The target is a SET domain-containing protein-lysine N-methyltransferase from a Chitinophagaceae bacterium.

Target sequence: MLTQTAAAQGRTIISSHGNTAVWEDQANGQRALYAASAIDAGACIAEFHAAAIMHTPSYLTVQKDDDEHIHLSPAHLQYVNHSCAPNAFFDTTYMSLIALKPIAAGEEITFFYPSSEWDMAQSFSCRCGSEQCLGEIKGAAHLPADVLIRYHLTDYINRKIQQSCSERH

Starting nanobody, numbered sequentially along the chain: DVQLVESGGGVVQPGGSLRLSCVASGYISSIYVMGWYRQAPGKEREKVAHIYSDLSPKYADSAKGRFTISRDESKNTVYLQMNSLRPEDTAAYYCRARTTTSPVYYWGQGTLVTVSS

This is the structural model for those sequences.
């Protein structure tokens, strides 16, 4: 069972949400969203809505437009962490968290923060451990085009990329 | 790698109906969403309707109650049934798909819909 997997990994189940669960690491108290059962590529992990719209970002918001930062509903989606090799995507055009590849039971669900965040107020050093790790995560504005082309990006970020190329006048 | 081809556009009187088709080919199993967009002259392209493979269809407010998006059993063809058409529905209609395996958008060439008396 997936509850047994969490305990074996030194983690505590905080809450359950259908085929996903929030786990808390017993060693450092950090939380993440995990698959409780296998999720097929292309499946909708969760539909989401804006619980609130903010003009300034926080570490809890997802950016949808220049001055539009949304708090996610359902709220457990705030625990989807960053990876430079993500398995999920927050598609803000369709307001759905989508699996980009198969996600095994007990596997962490992750997305690429620059896929929605243009210029992050607070950058961080990524420790995802992937071979593709970019190191410092600052938002899409800080990444070269040949890196960005590898990732699923929201319609908002794609528009920003197009605008930044056009503004070289 | 996916290719999309639209058909079914034409000229119709107000109150009439048209059914648009979008046929996908290539690696269609990777498509997680297909949708219809439209662009009237001088206006921005806008979403009309979309369908995920395992979710109920969704509609823009302008389409709700008049348009129906559906998919055939093979999942390679998406339809837009447009009823009670109005002059403001005149536009080029485009099919778009997104896939799990590639970050690019896939667009069809578009099909023209003209609603005039």
């Amino acid at each position: 069972m997936l509850t047994q997997t969490a305990a074996a990994q030194g983690r505590t189940i905080i809450s359950s949400h259908g085929n996903t669960a929030v786990w808390e690491d017993q060693a450092n108290g950090q939380r993440a969203l995990y698959a409780a059962s296998a999720i097929d590529a292309g499946a909708c992990i969760a539909e989401f809505h804006a619980a609130a719209i903010m003009h300034t970002p926080s570490y809890l918001t997802v950016q949808k437009d220049d001055d539009e930062h949304i708090h996610l509903s359902p709220a457990h989606l705030q625990y989807v962490n960053h990876s430079c090799a993500p398995n999920a995507f927050f598609d803000t055009t369709y307001m759905s968290l989508i699996a980009l590849k198969p996600i095994a039971a007990g596997e962490e669900i992750t997305f690429f923060y620059p896929s929605s965040e243009w210029d992050m107020a607070q950058s961080f050093s990524c420790r995802c451990g992937s071979e593709q790790c970019l190191g410092e995560i600052k938002g899409a504005a800080h990444l070269p085009a040949d890196v960005l082309i590898r990732y699923h990006l929201t319609d908002y970020i794609n528009r920003k990329i197009q605008q930044s190329c056009s503004e070289r006048h | 790698d996916v290719q999309l081809v639209e058909s079914g556009g034409g000229v119709v009187q107000p109150g009439g109906s048209l059914r648009l088709s979008c046929v996908a080919s290539g690696y269609i199993s990777s498509i997680y969403v297909m949708g219809w967009y439209r662009q009237a002259p001088g206006k921005e392209r806008e979403k009309v309707a979309h369908i995920y493979s395992d979710l109920s269809p969704k509609y823009a407010d302008s389409a709700k109650g008049r348009f129906t998006i559906s998919r055939d059993e093979s999942k390679n063809t998406v339809y837009l049934q447009m009823n009670s058409l109005r002059p403001e529905d005149t536009a080029a209609y485009y099919c778009r798909a997104r896939t799990t395996t590639s970050p690019v958008y896939y667009w069809g060439q578009g099909t023209l819909v003209t609603v005039s008396s």

Every structure and binding outcome described here is computed rather than measured.

## Variant 1: T100S

For binding to the target, T100S is predicted to be strongly detrimental. The binder's Thr100, in CDR3, rests against the target's Leu100, whereas the serine variant cannot be placed reliably on the target. Serine keeps the hydroxyl but lacks the methyl group, which suggests that nonpolar contact matters here. The starting design remains the incumbent.

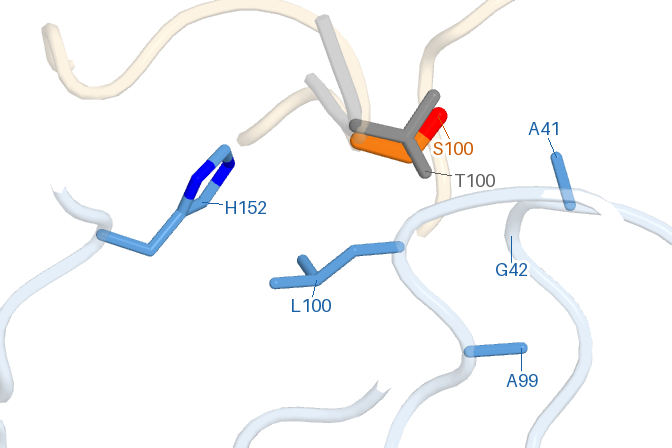
T100S beside the target's Ala41, Gly42, Leu100 and His152, with the old side chain gray, the new one orange and target residues blue. These views use one predicted model apiece and draw its polar contacts as dashes; the text counts only contacts that most of the models share.

## Variant 2: Y105L

Assuming the binder acquires Y105L, the complex is expected to be more stable. Tyr105 in CDR3 hydrogen-bonds to the target's Asp155 and Asn158, which leucine only grazes. Elsewhere, the binder's Thr100 gains a backbone hydrogen bond to the target's His152. Perhaps the smaller side chain lets the loop settle better, and the tyrosine's bonds offer little advantage over bonds to water. This variant becomes the incumbent.

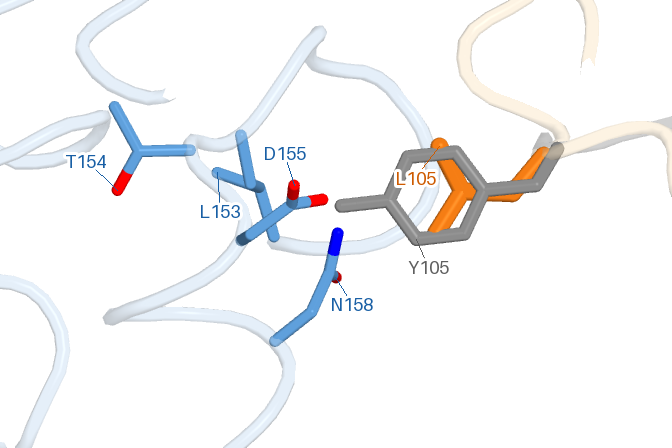
Y105L with the target's Asp155 and Asn158.

## Variant 3: Y32H/V33M

For Y32H/V33M, the model expects binding to fall sharply. In the incumbent's CDR1, Tyr32 lies against the target's Gly42 and Ile98 and hydrogen-bonds to its Asp91, while Val33 touches its Tyr94. The variant has no dependable bound structure. Histidine may be too short to reach the aspartate, or methionine may crowd the tyrosine. Neither mutation is kept.

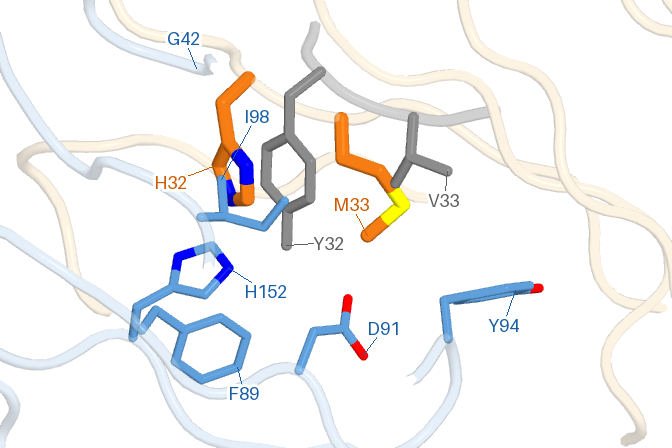
Y32H/V33M with the target's Gly42, Asp91, Tyr94 and Ile98.

## Variant 4: P103M/L105K

P103M/L105K leaves the nanobody a much weaker binder in the prediction. Met103 retains the proline's contact with the target's Tyr151 and adds its Leu153, while Lys105, like leucine, only brushes the target's Asp155 and Asn158. The binder's Arg98 gains a salt bridge to that Asp155 but leaves the target's Phe89 and Leu153 backbone. Proline restrains a loop, so its loss may unsettle CDR3, though the lysine could also contribute. The incumbent stands.

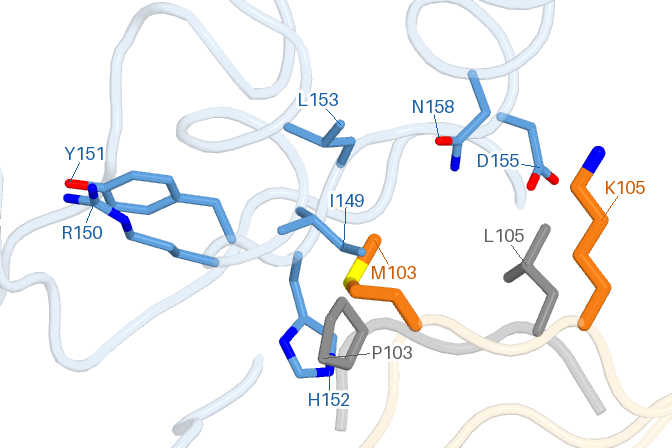
P103M/L105K with the target's Tyr151, Leu153, Asp155 and Asn158.

## Variant 5: V33F/S102N

The pair V33F/S102N is predicted to be highly detrimental to binding. Phe33 still meets the target's Tyr94, but Asn102 loses the serine's backbone hydrogen bond to the target's His152. The binder's Ser30 and Tyr32 find new contacts, yet Tyr32 releases the target's Asp91, and framework Lys47 leaves the target's Thr93 and Tyr94. A bulky ring in place of valine could be displacing its neighbors. Both mutations are dropped.

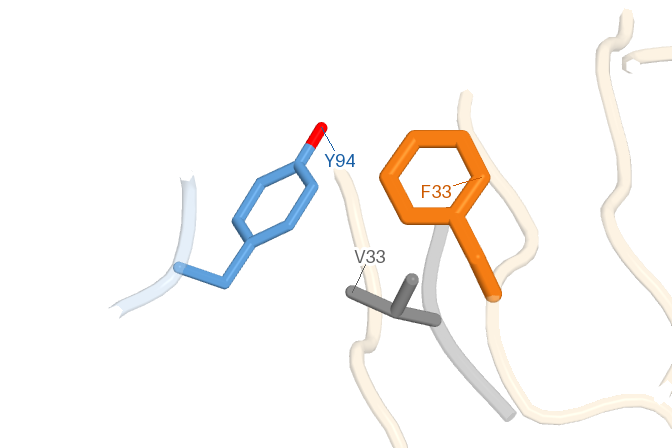
V33F with the target's Tyr94.

## Variant 6: T99H

With T99H, the modelled complex is less stable. The CDR3 residue hydrogen-bonds to the target's His152 through its backbone both before and after, so the imidazole adds no contact of its own. The binder's Pro103 gains contact with that histidine, while its Tyr52 loses packing against the target's Ser96. These shifts do not clearly explain the decline. Thr99 stays.

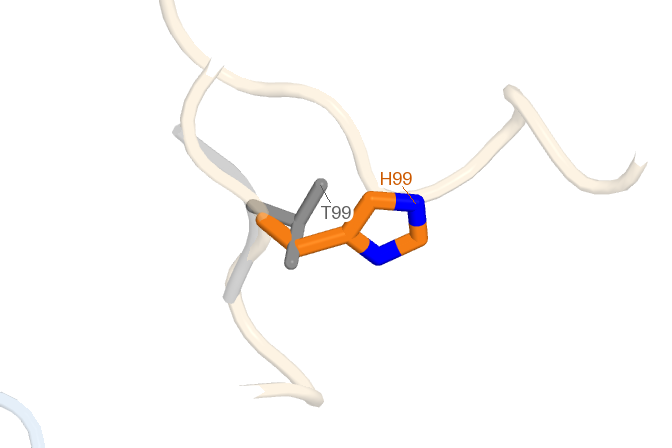
T99H, with no target residue close enough to be drawn.

## Variant 7: Y52R/T100V

For Y52R/T100V, the model expects binding to rise. In CDR2, Arg52 preserves the tyrosine's hydrogen bonds to the target's Ser96 and Tyr94 backbone, and exchanges contact with the target's Ile98 for a salt bridge to its Glu47. Val100, shaped like threonine but wholly nonpolar, stays against the target's Leu100, although the backbone bond to its His152 lapses. Either the charge pairing or the more hydrophobic contact could account for the gain. Both mutations enter the incumbent.

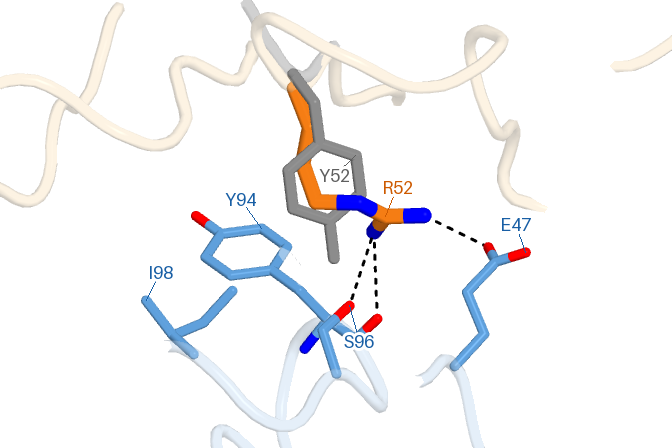
Y52R with the target's Glu47, Tyr94, Ser96 and Ile98.

## Variant 8: H50I/V100H

H50I/V100H leaves the nanobody about as good a binder as before, by prediction. Ile50 in CDR2 touches the target's Thr93 as well as Tyr94, and His100 extends beyond the target's Leu100 to its Ala41 and Gly42. However, framework Tyr37 loses its hydrogen bond to the target's Tyr94, and the binder's Lys47 loses contact with that ring. Gains and losses appear to cancel, and the incumbent is retained.

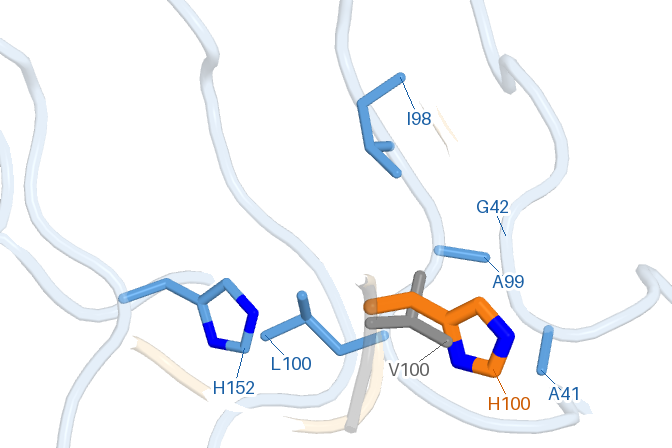
V100H with the target's Ala41, Gly42 and Leu100.

## Variant 9: R98G/V100T

For binding, R98G/V100T is computed to be severely detrimental. Arg98 in CDR3 lies against the target's Phe89 and Tyr94 and hydrogen-bonds to its Leu153 backbone. Glycine makes no lasting contact, and the binder's Arg96 also loses its hydrogen bond to the target's Tyr94. Thr100 still touches the target's Leu100, as in earlier incumbents, so the missing arginine is the likelier cause. Neither change is carried forward.

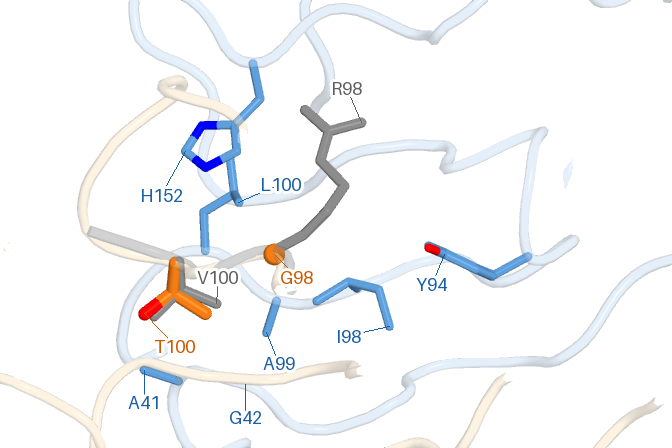
R98G/V100T with the target's Tyr94, Leu100 and His152.

## Variant 10: Y32H/R98K

If the binder acquires Y32H/R98K, the complex is expected to be far less stable. No reliable binding arrangement emerges, so the new contacts are unknown. Lysine keeps the charge but lacks the flat guanidinium group of Arg98, which sits by the target's Phe89 and Leu153. Histidine again replaces the tyrosine that bonds to the target's Asp91. Either change might suffice, and the incumbent keeps both original residues.

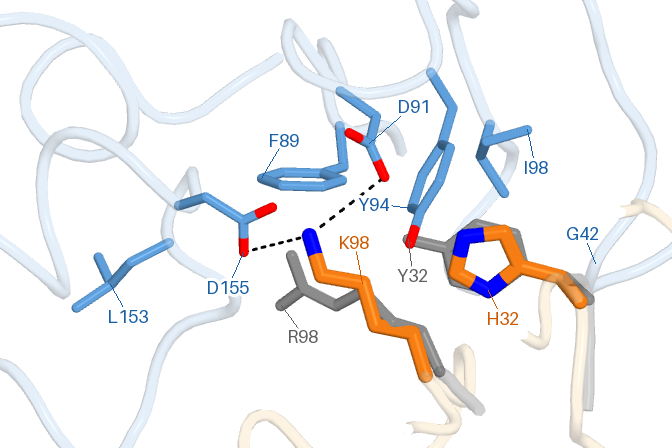
Y32H/R98K with the target's Phe89, Asp91, Ile98 and Leu153.

## Variant 11: M34I/R52L

For M34I/R52L, the model expects stronger binding. Leu52 gives up the arginine's hydrogen bonds and its salt bridge to the target's Glu47, and instead nestles among the target's Cys44, Tyr94, Ser96 and Ile98. The neighboring binder residue, Ser53, gains hydrogen bonds to the target's backbone at Gly42 and Cys44. A compact hydrophobic side chain may draw CDR2 closer. Position 34 in CDR1 has no persistent target contact with either residue, but could contribute by supporting the fold. The pair joins the incumbent.

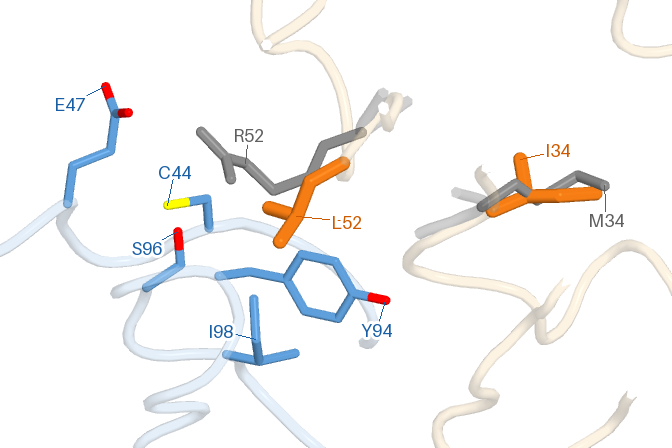
M34I/R52L with the target's Cys44, Glu47, Tyr94, Ser96 and Ile98.

## Variant 12: R96Y/V100F

R96Y/V100F makes the nanobody a weaker binder in the model. Arg96 in CDR3 hydrogen-bonds to the target's Tyr94 and pairs with its Asp155, whereas Tyr96 merely leans on Tyr94. Phe100 covers the target's Ala41, Gly42 and Leu100, as histidine does in the neutral variant 8, which casts suspicion on the lost salt bridge. The binder's Arg98 also shifts from the target's Phe89 and Leu153 toward its Asp91 and Tyr94. The variant is set aside.

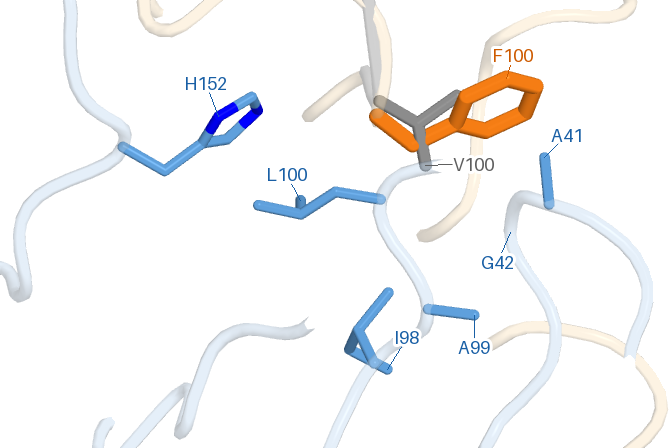
V100F with the target's Ala41, Gly42 and Leu100.

## Variant 13: V33I/L105M

The predicted effect of V33I/L105M on binding is detrimental. Ile33 touches the target's Tyr94 as valine does, Met105 makes fuller contact than leucine with the target's Asp155 and Asn158, and the binder's Lys47 gains a hydrogen bond to the target's Thr93 backbone. The added contacts do not explain the decline, though methionine is an indifferent partner for polar groups. Val33 and Leu105 remain.

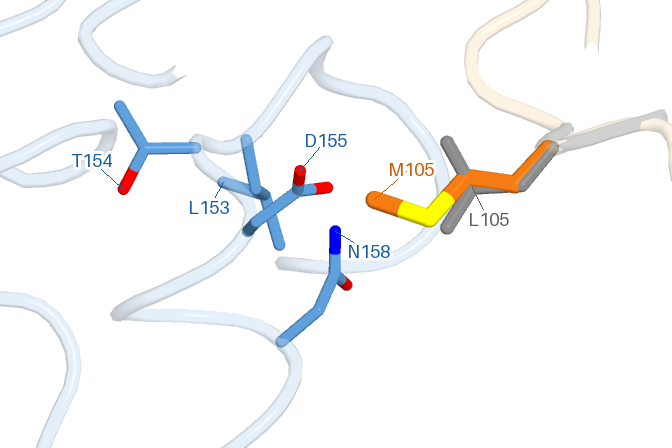
L105M with the target's Asp155 and Asn158.

## Variant 14: T101F/S102N

Given T101F/S102N, the complex is predicted to be about as stable as before. Thr101 in CDR3 only skims the target's His152, and phenylalanine finds no lasting partner. Asn102 keeps the backbone hydrogen bond to that histidine, a bond that needs no particular side chain. This tolerance points toward V33F as the difficulty in variant 5, although the surrounding sequence differs. The incumbent is unchanged.

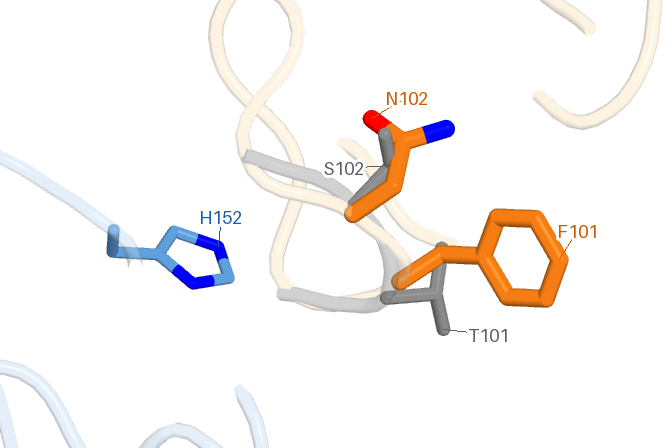
T101F/S102N with the target's His152.

## Variant 15: Y32F/L52S

For Y32F/L52S, the model expects binding to drop steeply. Phe32 keeps contact with the target's Gly42 and Ile98 and adds its Phe89, but has no hydroxyl to offer its Asp91. Ser52 abandons the patch that leucine covers, and the binder's Ser53 loses its bond to the target's Cys44. The binder's Tyr37 turns from the target's Tyr94 to its Asp155. Both substitutions remove plausible anchors, and neither is adopted.

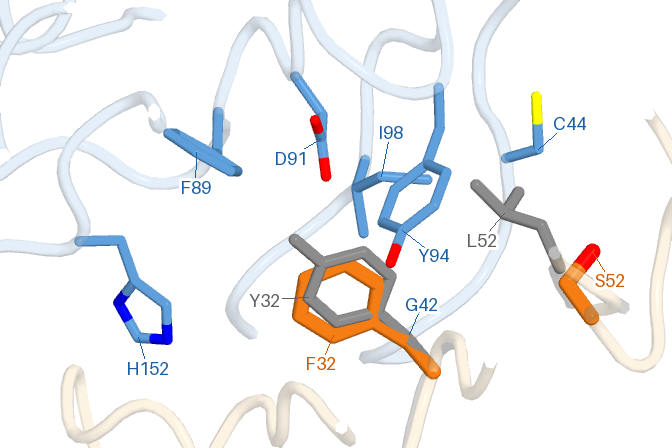
Y32F/L52S with the target's Gly42, Cys44, Asp91, Tyr94 and Ile98.

## Variant 16: Y32L

Y32L leaves the nanobody a far weaker predicted binder. Leucine still touches the target's Gly42 and Ile98 but cannot hydrogen-bond to its Asp91. The binder's Arg98 gains salt bridges to the target's Asp91 and Asp155, while CDR2 loses contacts with the target's Ser96 and Cys44. This lone mutation shows that tyrosine matters to the prediction, probably because it combines a broad ring with a well-placed hydroxyl. Tyr32 is retained.

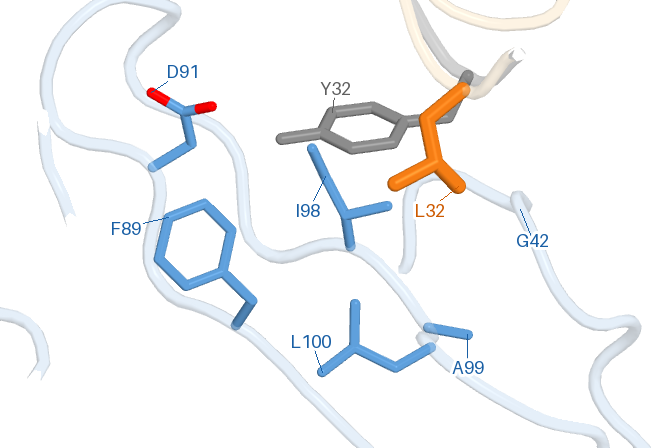
Y32L with the target's Gly42, Phe89, Asp91 and Ile98.

## What the predictions favor

The best design carries M34I/Y52L/T100V/Y105L. It is predicted to bind far better than the starting nanobody, through a confidently modelled interface.

Final sequence: DVQLVESGGGVVQPGGSLRLSCVASGYISSIYVIGWYRQAPGKEREKVAHILSDLSPKYADSAKGRFTISRDESKNTVYLQMNSLRPEDTAAYYCRARTVTSPVLYWGQGTLVTVSS

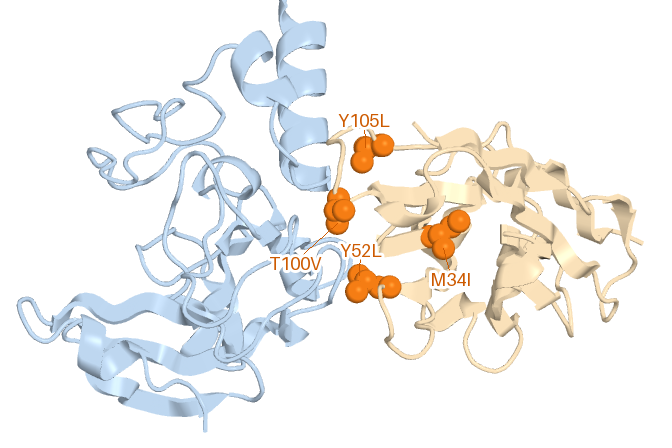
The final complex, with the target pale blue, the binder pale orange and side chains that differ from the start as orange spheres.

The predictions favor tyrosine at binder position 32, spanning the target's Gly42, Ile98 and Asp91. They favor arginine at 96, for the target's Tyr94 and Asp155, and at 98, for its Phe89 and Leu153 backbone, although both are changed only in pairs. The binder's Val33, Tyr37, Lys47 and His50 surround the target's Tyr94, and its Lys58 pairs with the target's Glu47.

Hydrophobic side chains appear to suit binder position 52, with leucine between the target's Cys44 and Ile98, and position 100, with valine against the target's Leu100. Leucine is preferred to tyrosine at 105, and Thr99 and Pro103 are best kept, while 101 and 102 seem permissive. The predictions discourage replacing Tyr32, enlarging Val33, removing either arginine, or shrinking positions 52 and 100 to serine.